Designing a nanobody against a ChrR-like cupin domain

The target, a ChrR-like cupin domain-containing protein from Piscirickettsiaceae: MFVIKSEDNEYVESGIDGISQSSLWDNGTNGGTSLVRLKANAYFPSHSHPGWEQAYVLAGTINVGNVTLNKGDYLFAEPGDIHDARALEDTELLVFTEKGIELLENS

The starting nanobody, numbered sequentially rather than by an antibody scheme: EVQLQASGGGLVQAGGSLRLSCAASRSNLKNSDNGWYRQAPGKQRELVASITPLNILIYPDSVKGRFAISRDNAENTVYLQMNSLKPEDTAVYYCNTDDRGRGDFWGQGTQVTVSS

Predicted structure:
Amino acid sequence: MFVIKSEDNEYVESGIDGISQSSLWDNGTNGGTSLVRLKANAYFPSHSHPGWEQAYVLAGTINVGNVTLNKGDYLFAEPGDIHDARALEDTELLVFTEKGIELLENS
Amino acid sequence: EVQLQASGGGLVQAGGSLRLSCAASRSNLKNSDNGWYRQAPGKQRELVASITPLNILIYPDSVKGRFAISRDNAENTVYLQMNSLKPEDTAVYYCNTDDRGRGDFWGQGTQVTVSS
Repeated sequence: MFVIKSEDNEYVESGIDGISQSSLWDNGTNGGTSLVRLKANAYFPSHSHPGWEQAYVLAGTINVGNVTLNKGDYLFAEPGDIHDARALEDTELLVFTEKGIELLENS
Repeated sequence: EVQLQASGGGLVQAGGSLRLSCAASRSNLKNSDNGWYRQAPGKQRELVASITPLNILIYPDSVKGRFAISRDNAENTVYLQMNSLKPEDTAVYYCNTDDRGRGDFWGQGTQVTVSS
């Protein structure tokens, strides 16, 4: 058992404008658990999932593909799923990925 | 100062596999962008794979589905698994870390040669 107090979270830029993250746990296979912050209108480009992904909306509102998620909503993405995402307001997610994600768009 | 040690290159027949390793010292790879690049004679250095702190994996179309980048944060090491190798994959392969505020750091190259 280990604990990370919220005041100890370290947010780093993700490389995507308006999106930052704090790593909570690494699973040893390119995955783990992170807190993700998206500013309003931040766009996460289309990406695929080598493993599964779980996401829980802690605050805000986000479009994932064609689905709108609000605070308290849960997402499960299967291996092979492809989607993009756009925050409709300042949004915070708890995200767990099995094997990271693979970006499909190059800017 | 950050130091990167790349290894694992060699000679392999077409269709074969190789695994490259890049061990880092004096840097925490999980908080940086990490990548593999290659340069063939007479060509510009090109990205082959990268991984960000959010575990975002990026591949050009030329290697997608054949190459896989991974990061072992406990060993502070980045790997490149290269499968279904082709003669056009022949190049010197370099690992890189982009540590914000400290700049880009490059490992020594490791030669990969794919024979038909």

The site includes the target's strand from Ile101 to Leu103, a patch around Ser14 and Gln21, and the stretch from Asp26 to Asn30. The nanobody meets it mainly with CDR2, which pairs backbone to backbone with the strand, while nearby framework residues hydrogen bond to the target's Asp26 and Asn30. All structures and binding effects here come from computation, not measurement. Each design makes swaps in the best nanobody so far, the incumbent.

1. In CDR2, Thr52 grazes the target's Ser14, while Leu57 makes backbone hydrogen bonds to the target's Ile101 and Leu103 and leans on Ile101 and Glu102. Do T52S and L57R make the binder stick better? No, they are predicted to make binding worse, and the starting design stays. The complex cannot be placed with confidence. A long, charged arginine may sit poorly beside the paired strands, but either swap could be responsible.

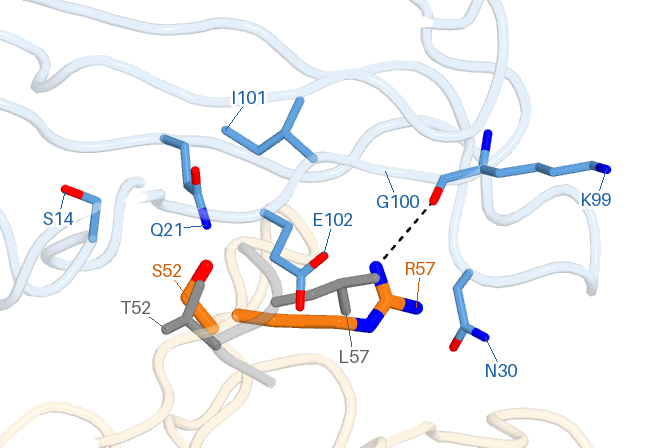
The L57R and T52S swaps near the target's Ser14, Ile101 and Glu102, with old side chains gray, new ones orange and target residues blue. Here and below, any dashes link polar atoms that lie close in one sampled model; the text counts only contacts that most of the models share.

2. Leu54 in CDR2 rests against the target's Ser14 and Gln21. Imagine a version that differs only by L54F: how would its affinity compare? It is predicted to be higher, and this design becomes the incumbent. Phenylalanine keeps those contacts and also reaches the target's Val12, so the broader side chain may cover this partly nonpolar patch more fully.

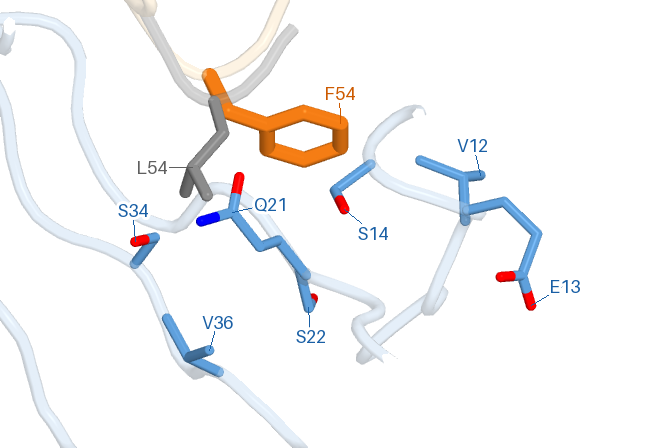
The L54F swap near the target's Val12, Ser14 and Gln21.

3. Ser32 in CDR1 has no lasting contact with the target, and Ile58 in CDR2 lies against the target's Leu103. What do S32Y and I58V do to binding? They are predicted to improve it, and both are carried forward. Tyr32 makes no steady contact either, Val58 still meets Leu103, and framework Asn73 stops resting against the target's Asp26. These contacts do not explain the gain, and neither swap can claim it alone.

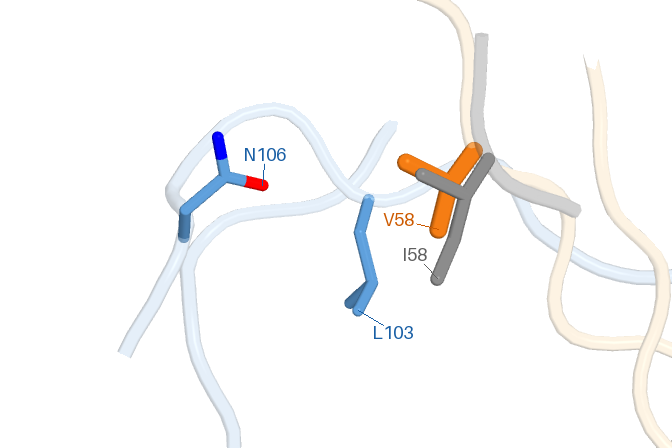
The I58V swap near the target's Leu103 and Asn106.

4. In the incumbent, Arg100 of CDR3 hydrogen bonds to the backbone of the target's Glu13 and Ser14. True or false: R100K would cost some binding? False; binding is predicted to be retained, and the incumbent stays. Lysine keeps the charge but finds no regular partner. The arginine's hydrogen bonds apparently add little, perhaps because water can satisfy the same groups.

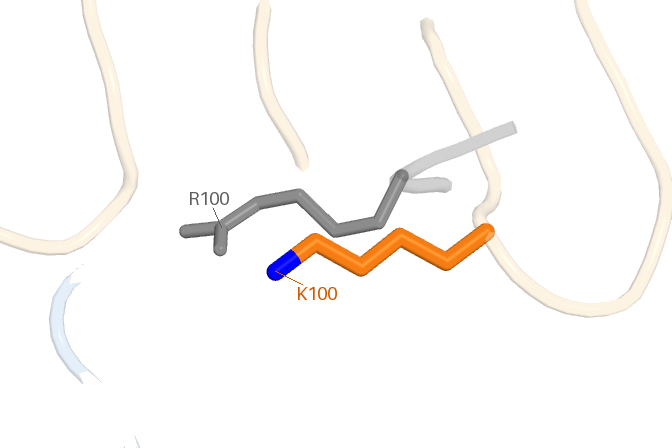
The R100K swap, with the old binder laid onto the new pose and no target residue close enough to be drawn.

5. Leu57 pairs its backbone with the target's Ile101 and Leu103 and touches Ile101 and Glu102. Should we consider L57H a downgrade? Yes, it is a large predicted downgrade, and leucine stays. No reliable pose emerges. Although backbone bonds need no particular side chain, this result and the arginine design suggest that a polar one here can unsettle the pairing.

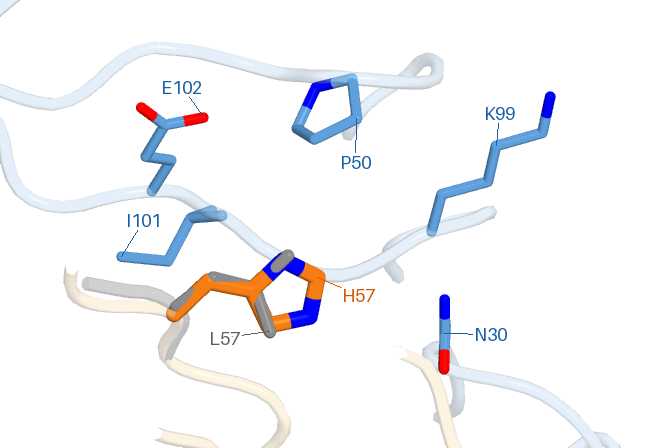
The L57H swap near the target's Lys99, Ile101 and Glu102.

6. Asn28 in CDR1 has no steady partner, while Arg100 bonds to the target's backbone at Glu13 and Ser14. Is the design with N28P and R100E predicted to be the better binder? No, it is predicted to be comparable, and neither swap is kept. Neither new residue holds on to the target. Since even a reversed charge passes, position 100 seems to contribute little.

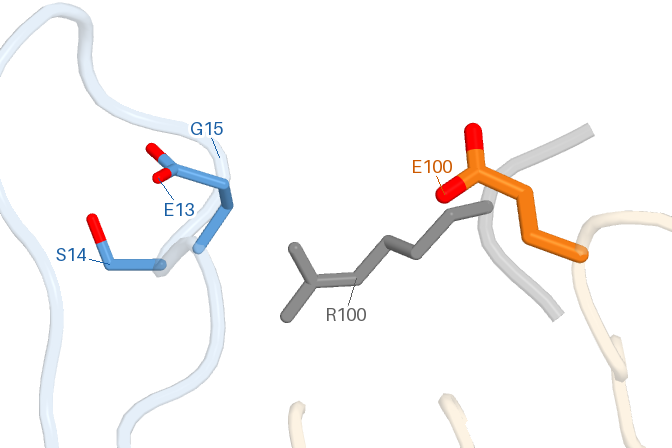
The R100E swap near the target's Glu13, Ser14 and Gly15.

7. Ile56 in CDR2 nestles against the target's Ile101 and Leu103. Does I56L make the binder stick better? No, predicted binding is worse, and isoleucine stays. Leucine touches the same residues, so the contacts alone give no reason. Moving the side chain's branch point may alter the fit, or make the extended backbone less comfortable.

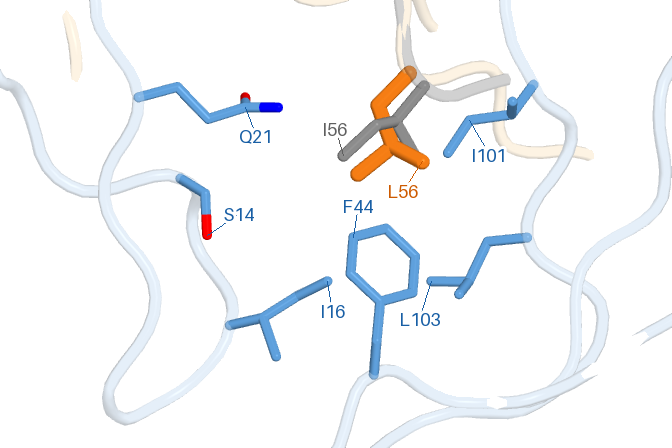
The I56L swap near the target's Phe44, Ile101 and Leu103.

8. Lys30 in CDR1 only brushes the target's Asp26, and Ile51 in CDR2 sits against the target's Asn30. How would affinity compare with K30S and I51E? It is predicted to be far lower, so both are dropped. Yet Ser30 hydrogen bonds to Asp26, Glu51 hydrogen bonds to Asn30, and framework Arg71 gains a salt bridge to Asp26. Partly burying a charge at position 51 may cost more than these bonds repay, though the swaps are not separated.

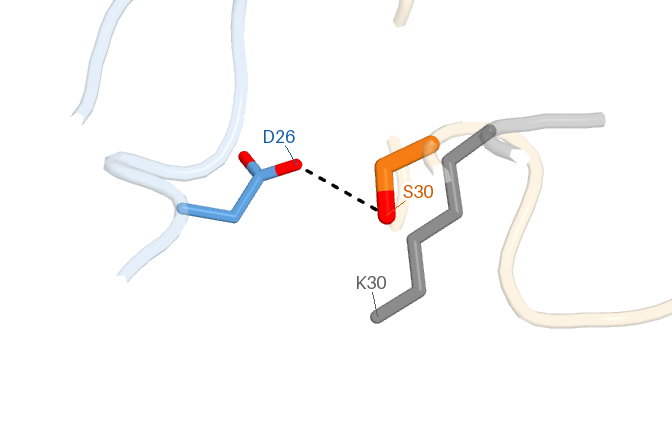
The K30S swap beside the target's Asp26.

9. Asn28 in CDR1 makes no consistent contact with the target. What does N28P alone do to binding? It has essentially no predicted effect, and the incumbent stays. Proline does not engage the target either, and the loop seems to accept its stiffer backbone.

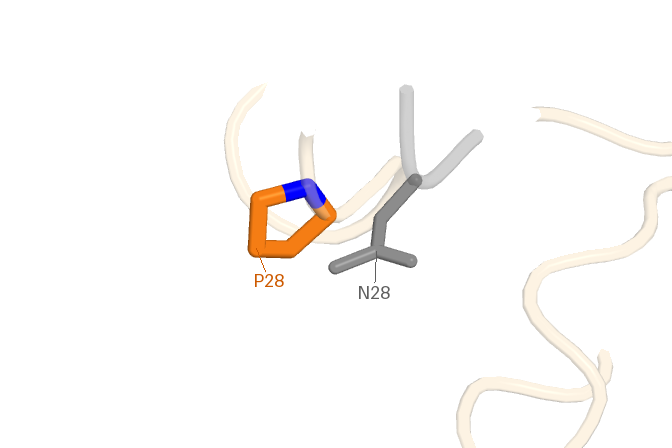
The N28P swap, with no target residue close enough to be drawn.

10. Phe54 covers the target's Val12, Ser14 and Gln21. True or false: F54Q would cost some binding? False; binding is expected to hold about level, and phenylalanine stays. Glutamine gives up Val12 but keeps Ser14 and Gln21. Its amide may suit those polar neighbors well enough to compensate, so neither a ring nor the Val12 contact appears essential.

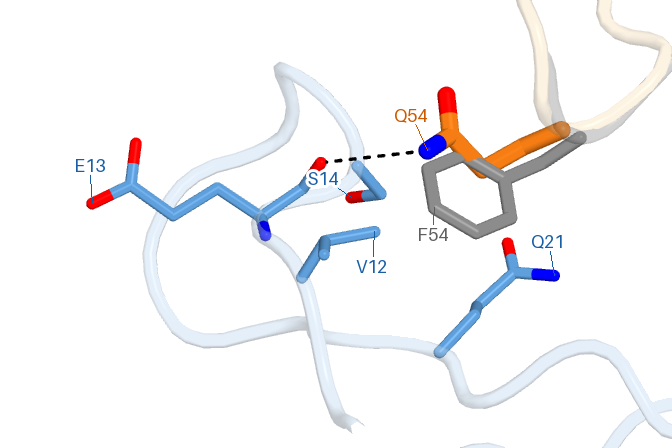
The F54Q swap near the target's Val12, Ser14 and Gln21.

11. Ile51 lies against the target's Asn30, and Tyr59, at the far end of CDR2, against the target's Glu102. Is the design with I51P and Y59W a downgrade? Yes, a severe one by prediction, and it is set aside. Its position on the target is too uncertain to read contacts from. Proline lacks a backbone NH and could distort the strand leading into CDR2, but the bulkier tryptophan may share the blame.

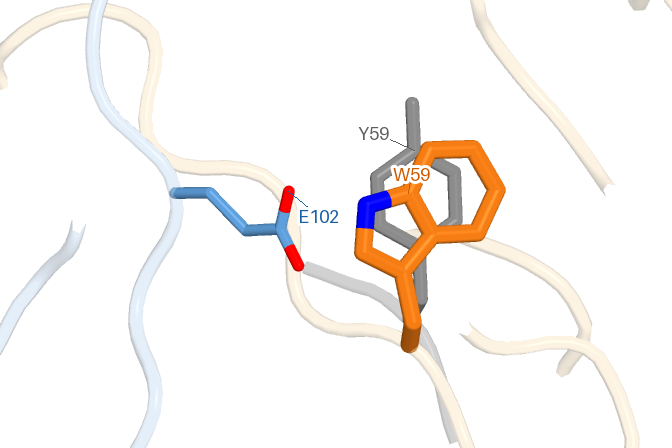
The Y59W swap beside the target's Glu102, with the variant laid onto the earlier design's pose.

12. Phe54 rests on the target's Val12, Ser14 and Gln21. Is F54Y predicted to give the better binder? No, it is predicted to be worse, and the incumbent stands. Tyrosine keeps Val12 and Gln21 but trades Ser14 for the target's Ser23. Since glutamine is tolerated, polarity alone is an unlikely cause; a hydroxyl at the tip of a rigid ring may be awkward to accommodate.

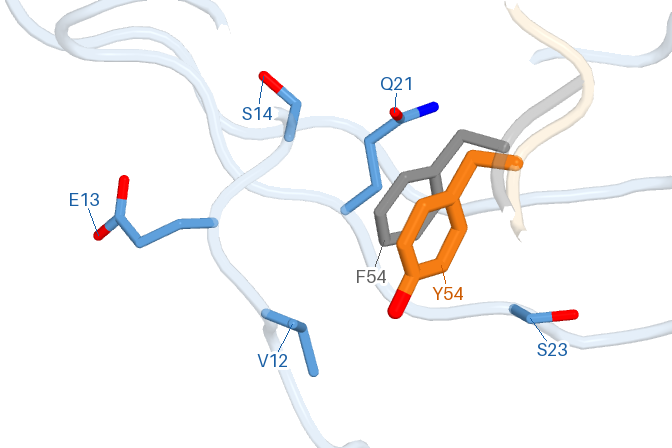
The F54Y swap near the target's Val12, Ser14, Gln21 and Ser23.

13. Val58 touches the target's Leu103. Does V58R make the binder stick better? No, predicted binding stays roughly where it was, and valine remains. Arginine still meets Leu103, plausibly using the nonpolar stem of its side chain while its charge stays in water.

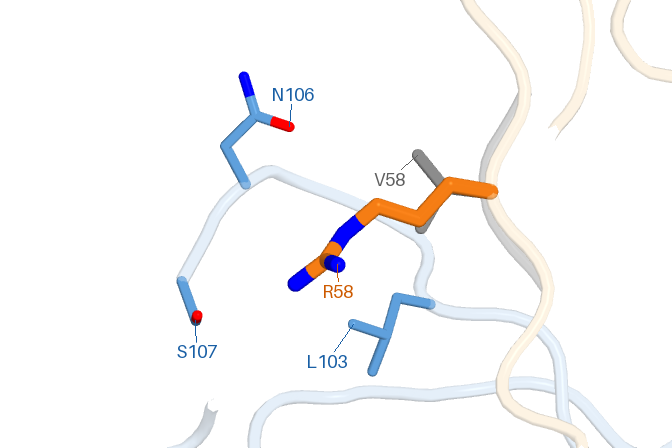
The V58R swap near the target's Leu103, Asn106 and Ser107.

14. Ile51 contacts the target's Asn30, and Arg100 bonds to the backbone of the target's Glu13 and Ser14. Imagine I51F together with R100K: how would affinity compare? It is predicted to be much lower, and the incumbent stays. No dependable pose is found. Because R100K alone changes little, I51F is the likely cause, perhaps because a ring does not fit where isoleucine does.

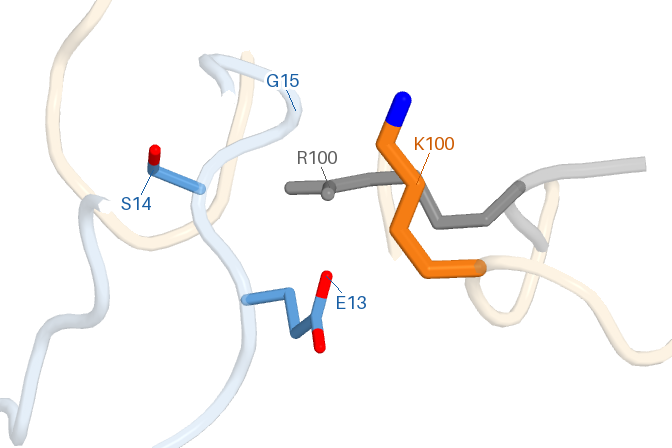
The R100K swap near the target's Glu13, Ser14 and Gly15.

15. Pro53 in CDR2 has no steady target contact, while Leu57 pairs with the target's strand and leans on its Ile101 and Glu102. What do P53Q and L57I do to binding? They are predicted to improve it, giving a new incumbent. Gln53 just reaches the target's Val12, and Ile57 keeps the backbone bonds without leucine's side-chain packing. Lys30 gains a salt bridge to the target's Asp26, and Phe54 shifts from the target's Ser14 to its Ser22 and Ser23. Isoleucine's preference for strands may help, as may freeing the loop from proline, but we cannot divide the credit.

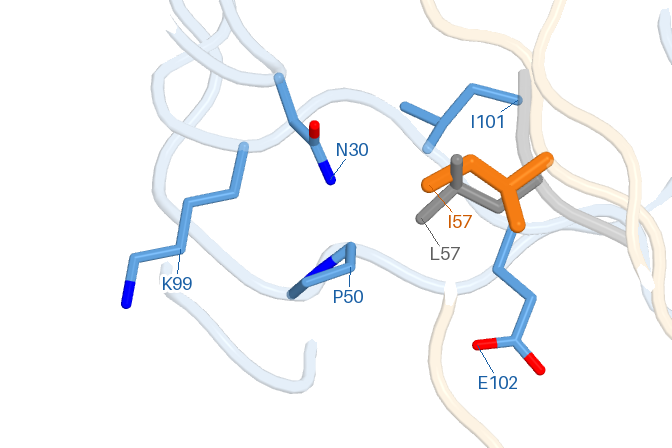
The L57I swap near the target's Lys99, Ile101 and Glu102.

16. Phe54 now spans the target's Val12, Gln21, Ser22 and Ser23, and Val58 meets its Leu103. True or false: F54M with V58Y would cost some binding? True, binding is predicted to drop, and neither swap is kept. Met54 lies against the target's Ser14, Gln21 and Val36, and Tyr58 leaves Leu103 for the target's Asn106. Ile56 picks up the target's Phe44, but Lys30 loses its salt bridge and Asn73 its packing against the target's Gly28. Either swap might be shifting the binder into a poorer fit.

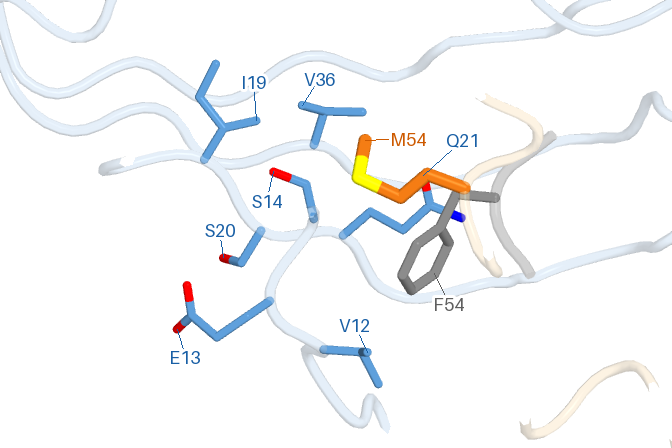
The F54M swap near the target's Val12, Ser14, Gln21 and Val36.

17. Asn55 in CDR2 hydrogen bonds to the target's backbone at Asn30 and Ile101 and touches its Asn30 and Gly31; Ile56 meets the target's Ile101 and Leu103. Is N55W with I56F a downgrade? No, it is predicted to be a lateral move, and the incumbent stays. Trp55 keeps the Ile101 backbone bond, hydrogen bonds to the target's Asp26 and Gly31, and spreads as far as its Thr33 and Thr97. Phe56 trades Leu103 for the target's Ile16, Gln21 and Phe44. The salt bridge to Asp26 passes from Lys30 to Arg71, and Phe54 loses the target's Ser22. The added surface may merely offset what is displaced.

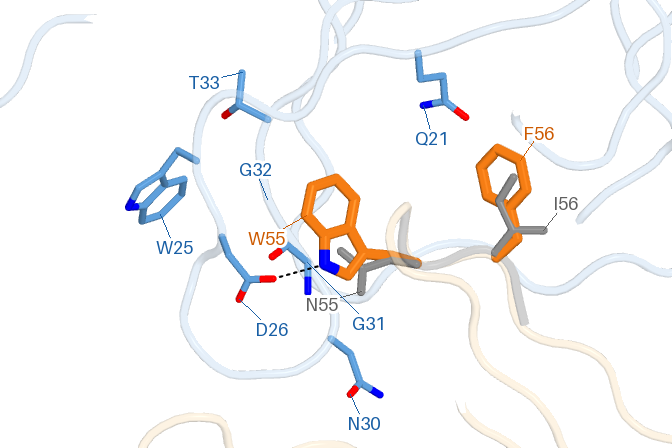
The N55W and I56F swaps near the target's Gln21, Asp26, Asn30 and Gly31.

18. Phe54 covers the target's Val12 and Gln21 through Ser23, while Asn55 bonds to the target's backbone and rests against its Asn30 and Gly31. Is the design with F54M and N55S predicted to be the better binder? No, it is predicted to be worse, and the incumbent stays. Met54 reaches only Val12 and Gln21. Ser55 keeps the hydrogen bonds to the target's Asn30 and Ile101 but loses the packing. Thinner coverage at either position could explain the loss.

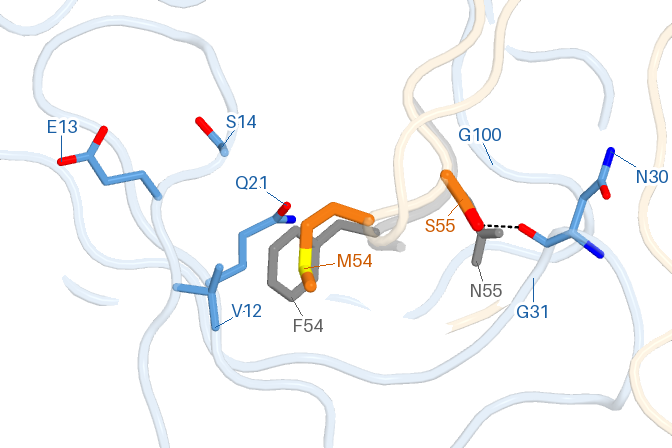
The N55S and F54M swaps near the target's Val12, Gln21, Asn30 and Gly31.

The best design overall is design 15, carrying S32Y, P53Q, L54F, L57I and I58V: EVQLQASGGGLVQAGGSLRLSCAASRSNLKNYDNGWYRQAPGKQRELVASITQFNIIVYPDSVKGRFAISRDNAENTVYLQMNSLKPEDTAVYYCNTDDRGRGDFWGQGTQVTVSS

It is predicted to bind far better than the starting nanobody, with moderate confidence in the modelled interface.

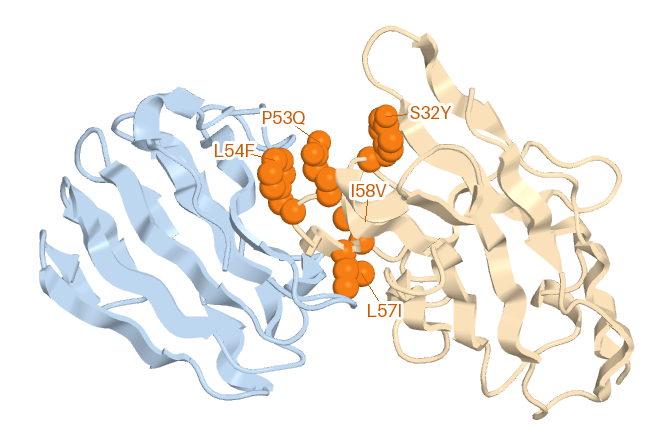
The whole final complex, with the target pale blue, the binder pale orange and side chains that differ from the start as orange spheres.

What does this target want from a binder? The predictions favor a CDR2 whose backbone at positions 55 and 57 pairs with the target's Ile101 and Leu103. They favor a branched nonpolar residue at 57, and isoleucine over leucine at 56. At 54 they favor phenylalanine over leucine or tyrosine; glutamine is comparable where tested, while both methionine designs, each with another swap, fall behind. Position 55 seems to need packing as well as hydrogen bonds, as asparagine provides.

The favored design also keeps Ile51 against the target's Asn30 and Tyr59 against its Glu102, with framework Ile69, Arg71 and Asn73 bonding around the target's Asp26 to Asn30, and Lys30 forming a salt bridge to Asp26. Binder positions 28 and 100 look permissive, and 58 accepts valine or arginine against the target's Leu103. The predictions argue against histidine, and probably arginine, at 57, and against charge, proline or a ring at 51, although those swaps at 51 always come paired with another. They also give no reason to add contacts for their own sake: a design can gain hydrogen bonds or surface with no gain in predicted binding.